Designing a nanobody against an IS200/IS605 family transposase

The target is a bacterial IS200/IS605 family transposase: MDEQYIHEEHAVHHMLYHIIFCPKRRRKVLVGKVADRFEQIAREVAREHEWQIVELAVQPDHVHLFIQANPYTLPTDIPRLIKGRSSRFLREEFPFLAKMPSLWTRSTFYSTAGFVSQHTIQKYIERQSRS

The starting nanobody, numbered sequentially rather than by an antibody scheme: QVQLVESGGGLVQAGGSLRLSCAASGFTFSDNSMYWYRQAPGKEREWVAAIDYSGKFIRYADSVKGRFTISRDNAKNTVYLQMNSLKPEDTAVYYCNVELLDDYYPVKTYWGQGTQVTVSA

Folding the sequences together gives this model.
């Protein structure tokens, strides 16, 4: 069962989301060629759905995605598609990732607010170490 | 193998209500978002409503907000569209839709056969 952390501010014609997710147990695996490949995959998925990535920050132990989508896009579909494709391709292309029981934790942080405090983001990330 | 079967359409007077159902099979329903679209004669197919796998996130087109309610029953592999306060402009064939993650990217999209809704003045 996925645990979701959600902030919604208002309805607009295009929805702007801050989305954060972590490798399983917050493993620091998103480095070097893995990070580069992950970014390629995320941008490919976004292009296919006409989502606009405003900012993508790939840290060793989490991804921060600032992305604009149309009003019919469900916020849970964005990380579902990116996590799903990246998990498949990265585990196939980098054998050490296949040793993990899964690439990503089941949870995802979402916010539609124009501002989300660093404290709120950090608390979410810290909880992923125990997942 | 993926099948989406809509039902519950019909003829109703303006101000009336209908409940559409979409029975799904051939994929893991409880893992996937579900969508309703509609197409009026001579018009492009337009999005109506969406519900995520958990039922927590729901979106509606502005033209139906407040009148239509999407819901799902993951035990029955069924998504519903409750349509209240129907107007003649709601007359259309209603389709349910799913986008599945596929081994042969991009995401593969499936449509049902549709169910006709006709709203008389």
């Amino acid at each position: 069962m996925d645990e979701q952390y959600i902030h919604e501010e208002h309805a607009v014609h295009h929805m702007l989301y801050h989305i954060i997710f972590c490798p399983k147990r917050r493993r620091k695996v998103l480095v070097g060629k893995v990070a580069d490949r992950f970014e390629q995959i995320a941008r490919e998925v976004a292009r296919e759905h006409e989502w606009q990535i405003v900012e993508l920050a790939v840290q060793p132990d989490h991804v921060h995605l600032f992305i604009q989508a149309n009003p019919y896009t469900l916020p849970t579909d964005i990380p579902r598609l990116i996590k799903g494709r990246s998990s498949r391709f990265l585990r196939e292309e980098f054998p050490f990732l296949a040793k993990m029981p899964s690439l990503w934790t089941r949870s995802t942080f979402y916010s539609t607010a124009g501002f989300v405090s660093q404290h709120t983001i950090q608390k979410y990330i810290e909880r992923q170490s125990r997942s | 193998q993926v099948q989406l079967v809509e039902s519950g359409g019909g003829l109703v007077q303006a101000g009336g209500s209908l409940r559409l159902s979409c029975a799904a099979s051939g994929f893991t329903f409880s893992d996937n978002s579900m969508y309703w679209y509609r197409q009026a004669p001579g018009k492009e197919r337009e999005w109506v409503a969406a519900i995520d796998y958990s039922g927590k996130f729901i979106r509606y087109a502005d033209s139906v907000k407040g009148r239509f309610t999407i819901s799902r029953d993951n035990a029955k592999n069924t998504v519903y569209l409750q349509m209240n306060s129907l107007k003649p402009e709601d007359t259309a064939v209603y389709y349910c839709n799913v986008e599945l993650l596929d081994d042969y990217y991009p995401v593969k999209t499936y449509w049902g056969q549709g169910t006709q809704v006709t709203v008389s003045a």

All structures and binding outcomes here are computed, and none is measured.

1. The A50E mutation seems to hurt predicted binding badly. In the starting template, binder A50 in CDR2 rests against target L74, whereas the variant has no reliable pose. A larger, charged side chain is probably hard to accommodate beside this leucine.

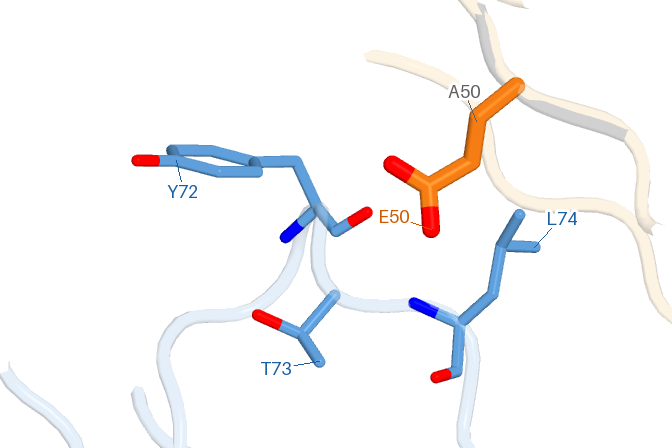
A50E laid onto the template's pose near target Y72, T73 and L74, with the old side chain gray, the new one orange and target residues blue. These views use one predicted model apiece and draw its polar contacts as dashes; the text follows the consensus of the predictions, so the two can differ.

2. With K56R + F57L, modelled affinity probably sinks below the template's. In CDR2, K56 only grazes target Q4, while F57 lies against target I6, P75 and T76. The variant cannot be placed with confidence. Leucine may cover that surface less well than a flat ring, though the two mutations are not separated.

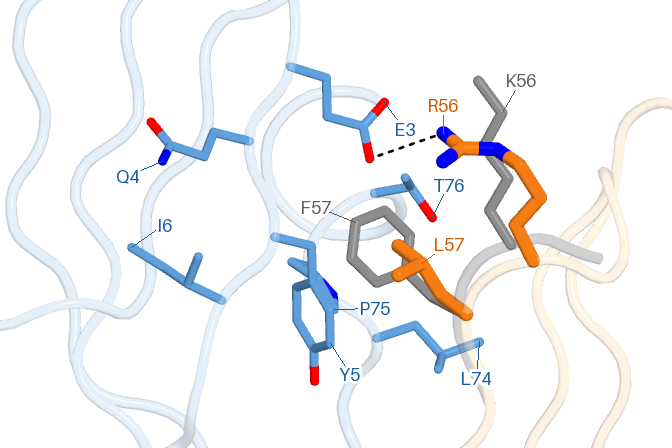
K56R + F57L near target Q4, I6, P75 and T76.

3. S33Y greatly weakens predicted affinity. The CDR1 serine hydrogen-bonds to D77 on a target helix, and with tyrosine no dependable pose emerges. Both side chains carry a hydroxyl, so the likely difficulty is the bulk of the ring.

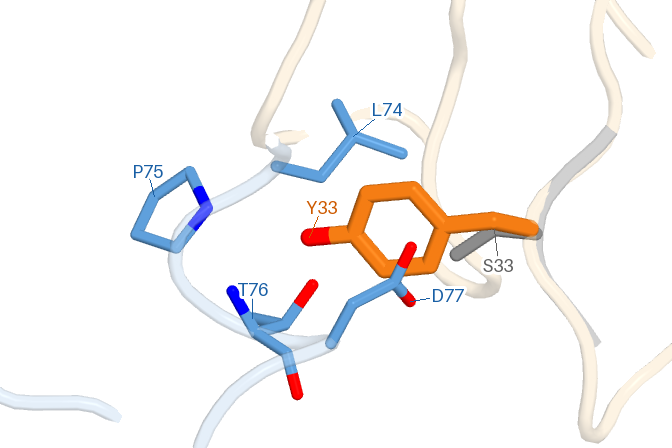
S33Y laid onto the template's pose near target L74, T76 and D77.

4. A50M + D52S is computed to be strongly affinity-reducing. Both CDR2 residues originally touch target L74, and D52 also contacts and hydrogen-bonds to target T76. The variant's placement is uncertain. Crowding by methionine, loss of the aspartate's contacts, or both could be responsible.

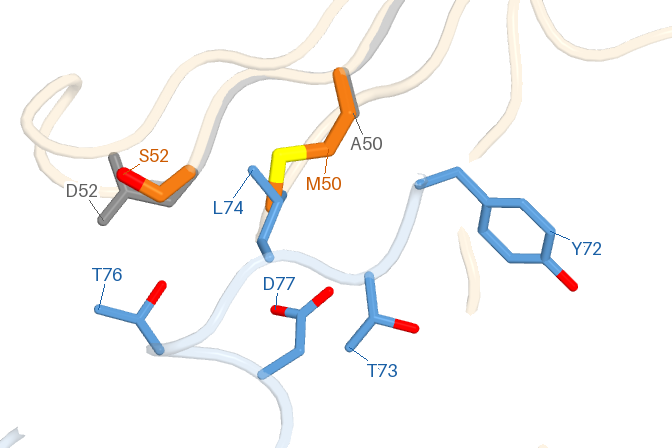
A50M + D52S laid onto the template's pose near target L74, T76 and D77.

5. According to the prediction, F57V + L101I + Y105M makes the binder much worse at holding the target. F57 covers target I6, P75 and T76, while CDR3 residues L101 and Y105 lie against helical target residues G84 and R85, respectively. Three contact points change together and no trustworthy pose results, so the loss cannot be assigned to any one.

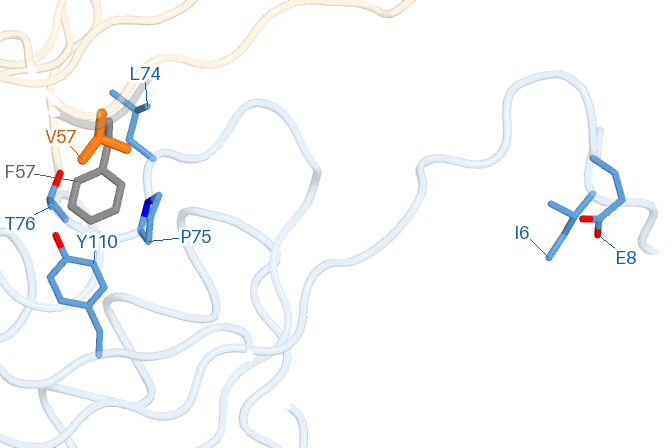
F57V near target I6, P75, T76 and Y110.

6. Grafting Y105M + P106L onto the template leaves its modelled grip about the same. Where Y105 meets target R85, methionine spreads over G84, R85 and R88, with a backbone hydrogen bond to R85. L106, like the proline, only brushes target E48 and R85. Binder D103 exchanges its salt bridge to target R88 for a backbone hydrogen bond. Gains and losses may cancel, and the template stays.

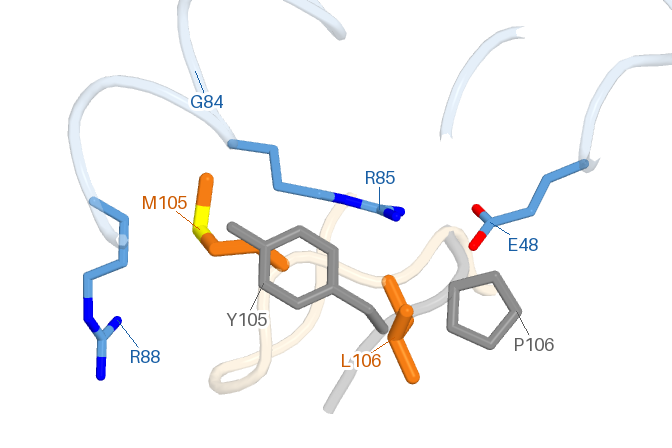
Y105M + P106L near target E48, G84, R85 and R88, with the old binder laid onto the new pose.

7. The D103E + V107T change seems to help predicted binding. In CDR3, E103 gives up the aspartate's salt bridge and only skims target R88, and T107 remains in light contact near target L81 and R85. The gains appear elsewhere: framework W47 meets target P71, and binder E99 contacts and hydrogen-bonds to target H49. A small reseating of the binder may explain the benefit, which the mutated residues' own contacts do not. Both mutations enter the template.

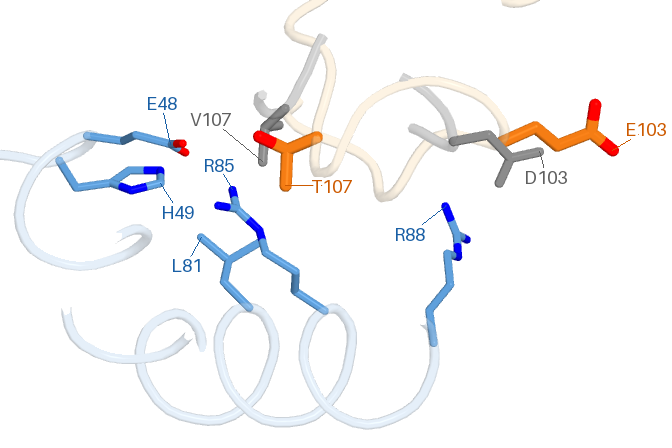
D103E + V107T near target H49, L81, R85 and R88.

8. With Y104N + Y105A + P106R, computed affinity probably rises above the template's. N104 lightly touches target R88 and F89, where the tyrosine has no steady contact. Y105 only grazes R88 in this template, but alanine settles against target R85 and R88 with a backbone hydrogen bond to R85. R106 trades proline's contact with R85 for one with target F89, although its positive charge stays near R85, and binder W47 loses target P71. Shedding two bulky rings may let CDR3 approach the helix more closely. All three mutations are kept, with credit only as a group.

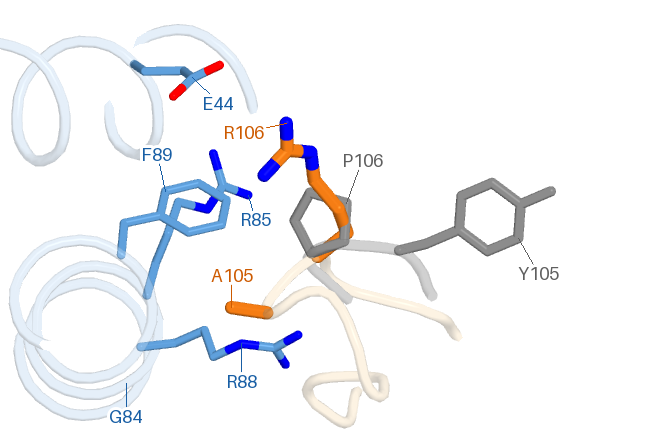
Y105A + P106R near target R85, R88 and F89, with the old binder laid onto the new pose.

9. R59L improves predicted affinity. The CDR2 arginine hydrogen-bonds to target Y17, whereas leucine nestles against target loop residues Y72 and L74. Binder Y35 also gains contact with L74. Nonpolar packing on this loop appears to be worth more than the lost hydrogen bond, and L59 joins the template.

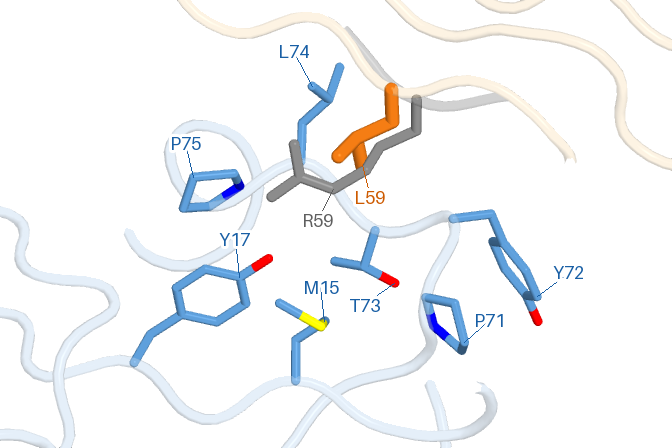
R59L near target Y17, Y72 and L74.

10. Y35E + F57L is modelled as strongly affinity-reducing. Y35 in CDR1 presses on target L74 and hydrogen-bonds to target D77, while F57 covers target P75 and T76. The variant finds no convincing pose. Glutamate would bring a negative charge toward D77 and remove a ring from L74, but the leucine may share the blame.

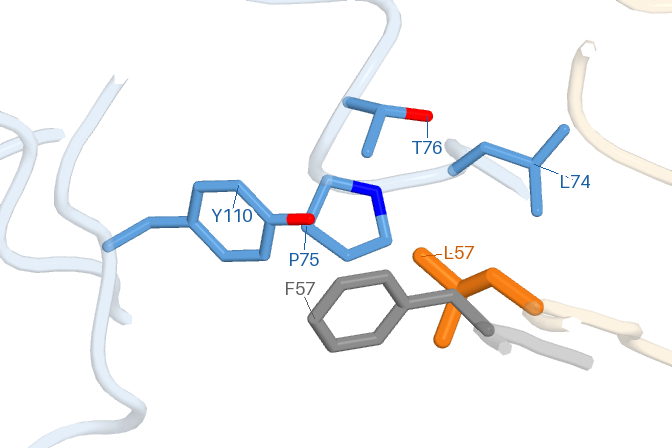
F57L near target L74, P75, T76 and Y110.

11. According to the prediction, D52S makes the binder worse at holding the target. Aspartate spans target L74 and T76, while the shorter serine reaches only L74. The lost reach is a plausible cause, and it suggests that this mutation also contributes to the decline in step 4.

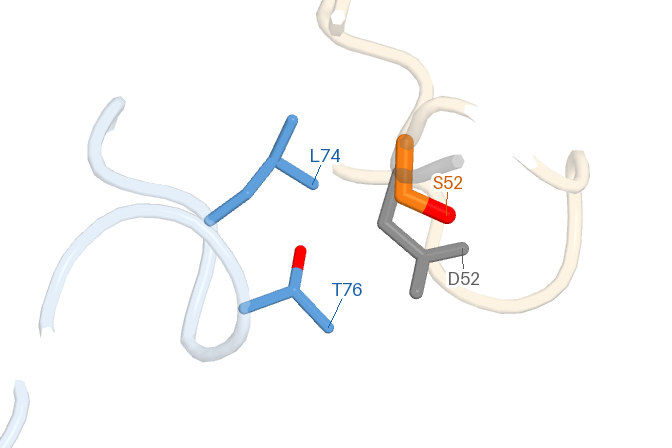
D52S near target L74 and T76.

12. Grafting D52E + N104G onto the template loosens its predicted grip. E52 retains contact with target L74 and T76, and G104 still brushes target R88 and F89, so the contacts do not explain the decline. The longer acid may fit less neatly, or glycine may make CDR3 too flexible.

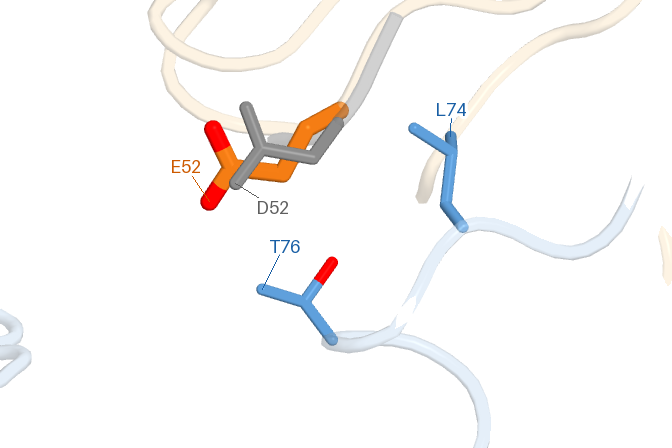
D52E near target L74 and T76.

13. The A50F + F57H change seems to hurt modelled binding severely, and no reliable pose remains. It puts a large ring where alanine meets target L74, and a smaller, more polar ring where phenylalanine meets target P75 and T76. Crowding at binder position 50 would be consistent with steps 1 and 4, though the histidine may also cost something.

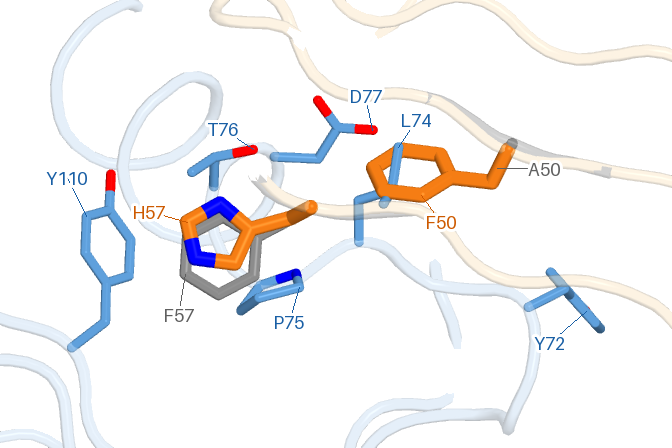
A50F + F57H laid onto the template's pose near target L74, P75 and T76.

14. With S33G + E99K, predicted affinity probably climbs above the template's. Glycine loses the serine's hydrogen bond to target D77 and only grazes L74 and D77. In CDR3, K99 keeps the backbone hydrogen bond to target R80 but drops the bond to target H49, which binder T107 now supplies. Binder F57 gains contact with target Y110, while binder R106 loses a salt bridge to target E44. Extra room at position 33 may allow closer seating, but neither mutation is tested alone. Both pass into the template.

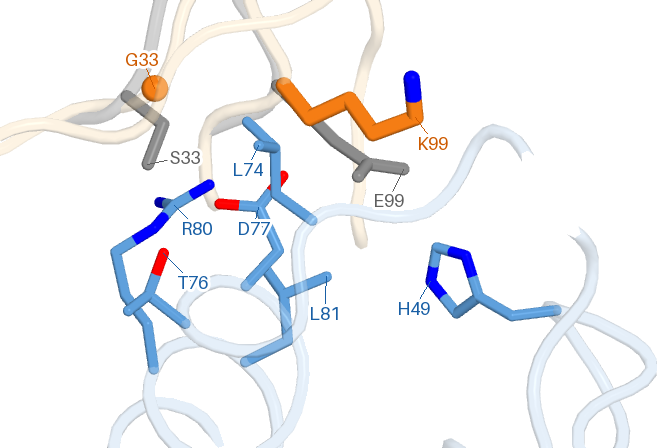
S33G + E99K near target H49, L74, D77 and R80.

15. Y35D + F57M weakens computed affinity. Y35 lies against target L74 and hydrogen-bonds to both its backbone and target D77, whereas aspartate merely brushes target Y72. M57 keeps target P75, T76 and Y110 but loses Q4 and I6, and binder W47 loses target P71. The thinner interface probably accounts for the decline.

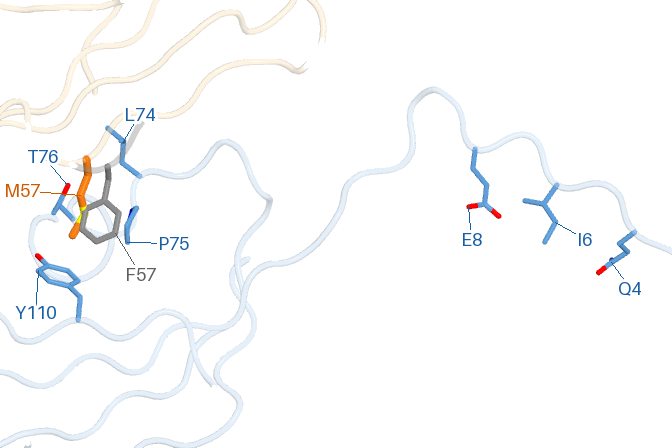
F57M near target Q4, I6, P75, T76 and Y110.

16. G33R + F57W is predicted to be strongly affinity-reducing. G33 sits lightly beside target L74 and D77, and F57 fits among target Q4, I6, P75, T76 and Y110. Both replacements are larger, and the variant cannot be positioned confidently. Arginine could in principle pair with D77, but step 3 suggests that there is little room for it.

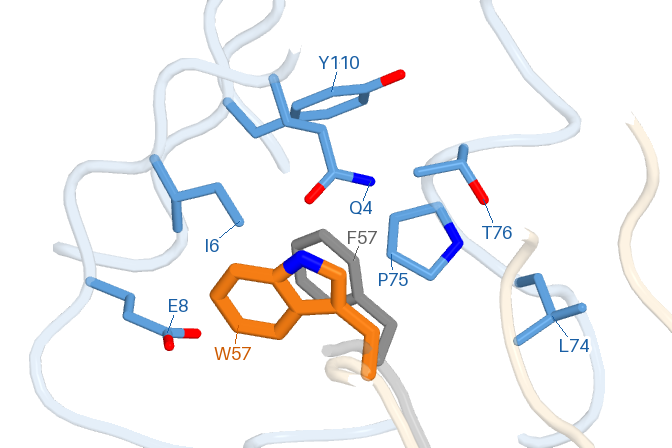
G33R + F57W laid onto the template's pose near target I6, L74, P75, T76 and Y110.

The best design is the template from step 14, carrying S33G + R59L + E99K + D103E + Y104N + Y105A + P106R + V107T. It is predicted to bind far better than the start, with a confidently modelled interface.

Its sequence is: QVQLVESGGGLVQAGGSLRLSCAASGFTFSDNGMYWYRQAPGKEREWVAAIDYSGKFILYADSVKGRFTISRDNAKNTVYLQMNSLKPEDTAVYYCNVKLLDENARTKTYWGQGTQVTVSA

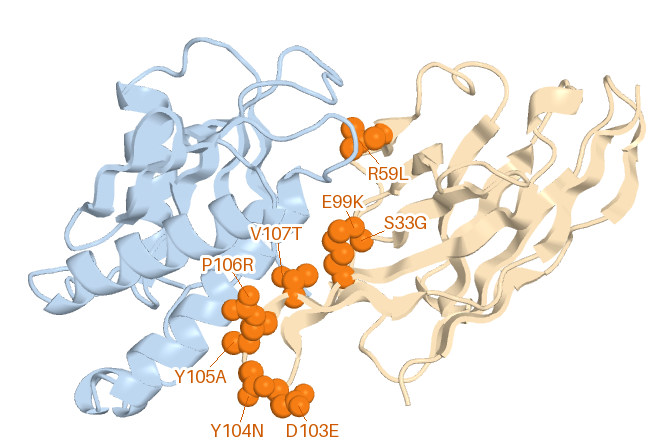
The final complex, with the target pale blue, the binder pale orange and side chains that differ from the start as orange spheres.

The predictions favor a close, largely nonpolar fit around target P71 to T76, centred on L74. The binder supplies it with W47, a small alanine at 50, leucine at 59 and tyrosine at 35, which also hydrogen-bonds to target D77. Aspartate is the preferred residue tried at 52, touching target L74 and T76 and joining binder Y53 and S54 in hydrogen bonds to target Q4. Phenylalanine at 57 links the target's N-terminal strand to P75, T76 and Y110. Every variant replacing it fares worse, although each carries another mutation too.

Along the target helix from R80 to F89, the predictions favor a CDR3 that lies close and makes backbone hydrogen bonds through K99, E103 and A105, with binder N32 also bonding to R80. Nonpolar L101 covers target L81 and G84, the hydroxyl-bearing T107 bonds to target H49, and R106 pairs with target E48. The starting salt bridge to R88 appears dispensable. The changes to avoid, on these predictions, are bulk at binder positions 33 and 50, an acid in place of Y35, and a shorter side chain at 52.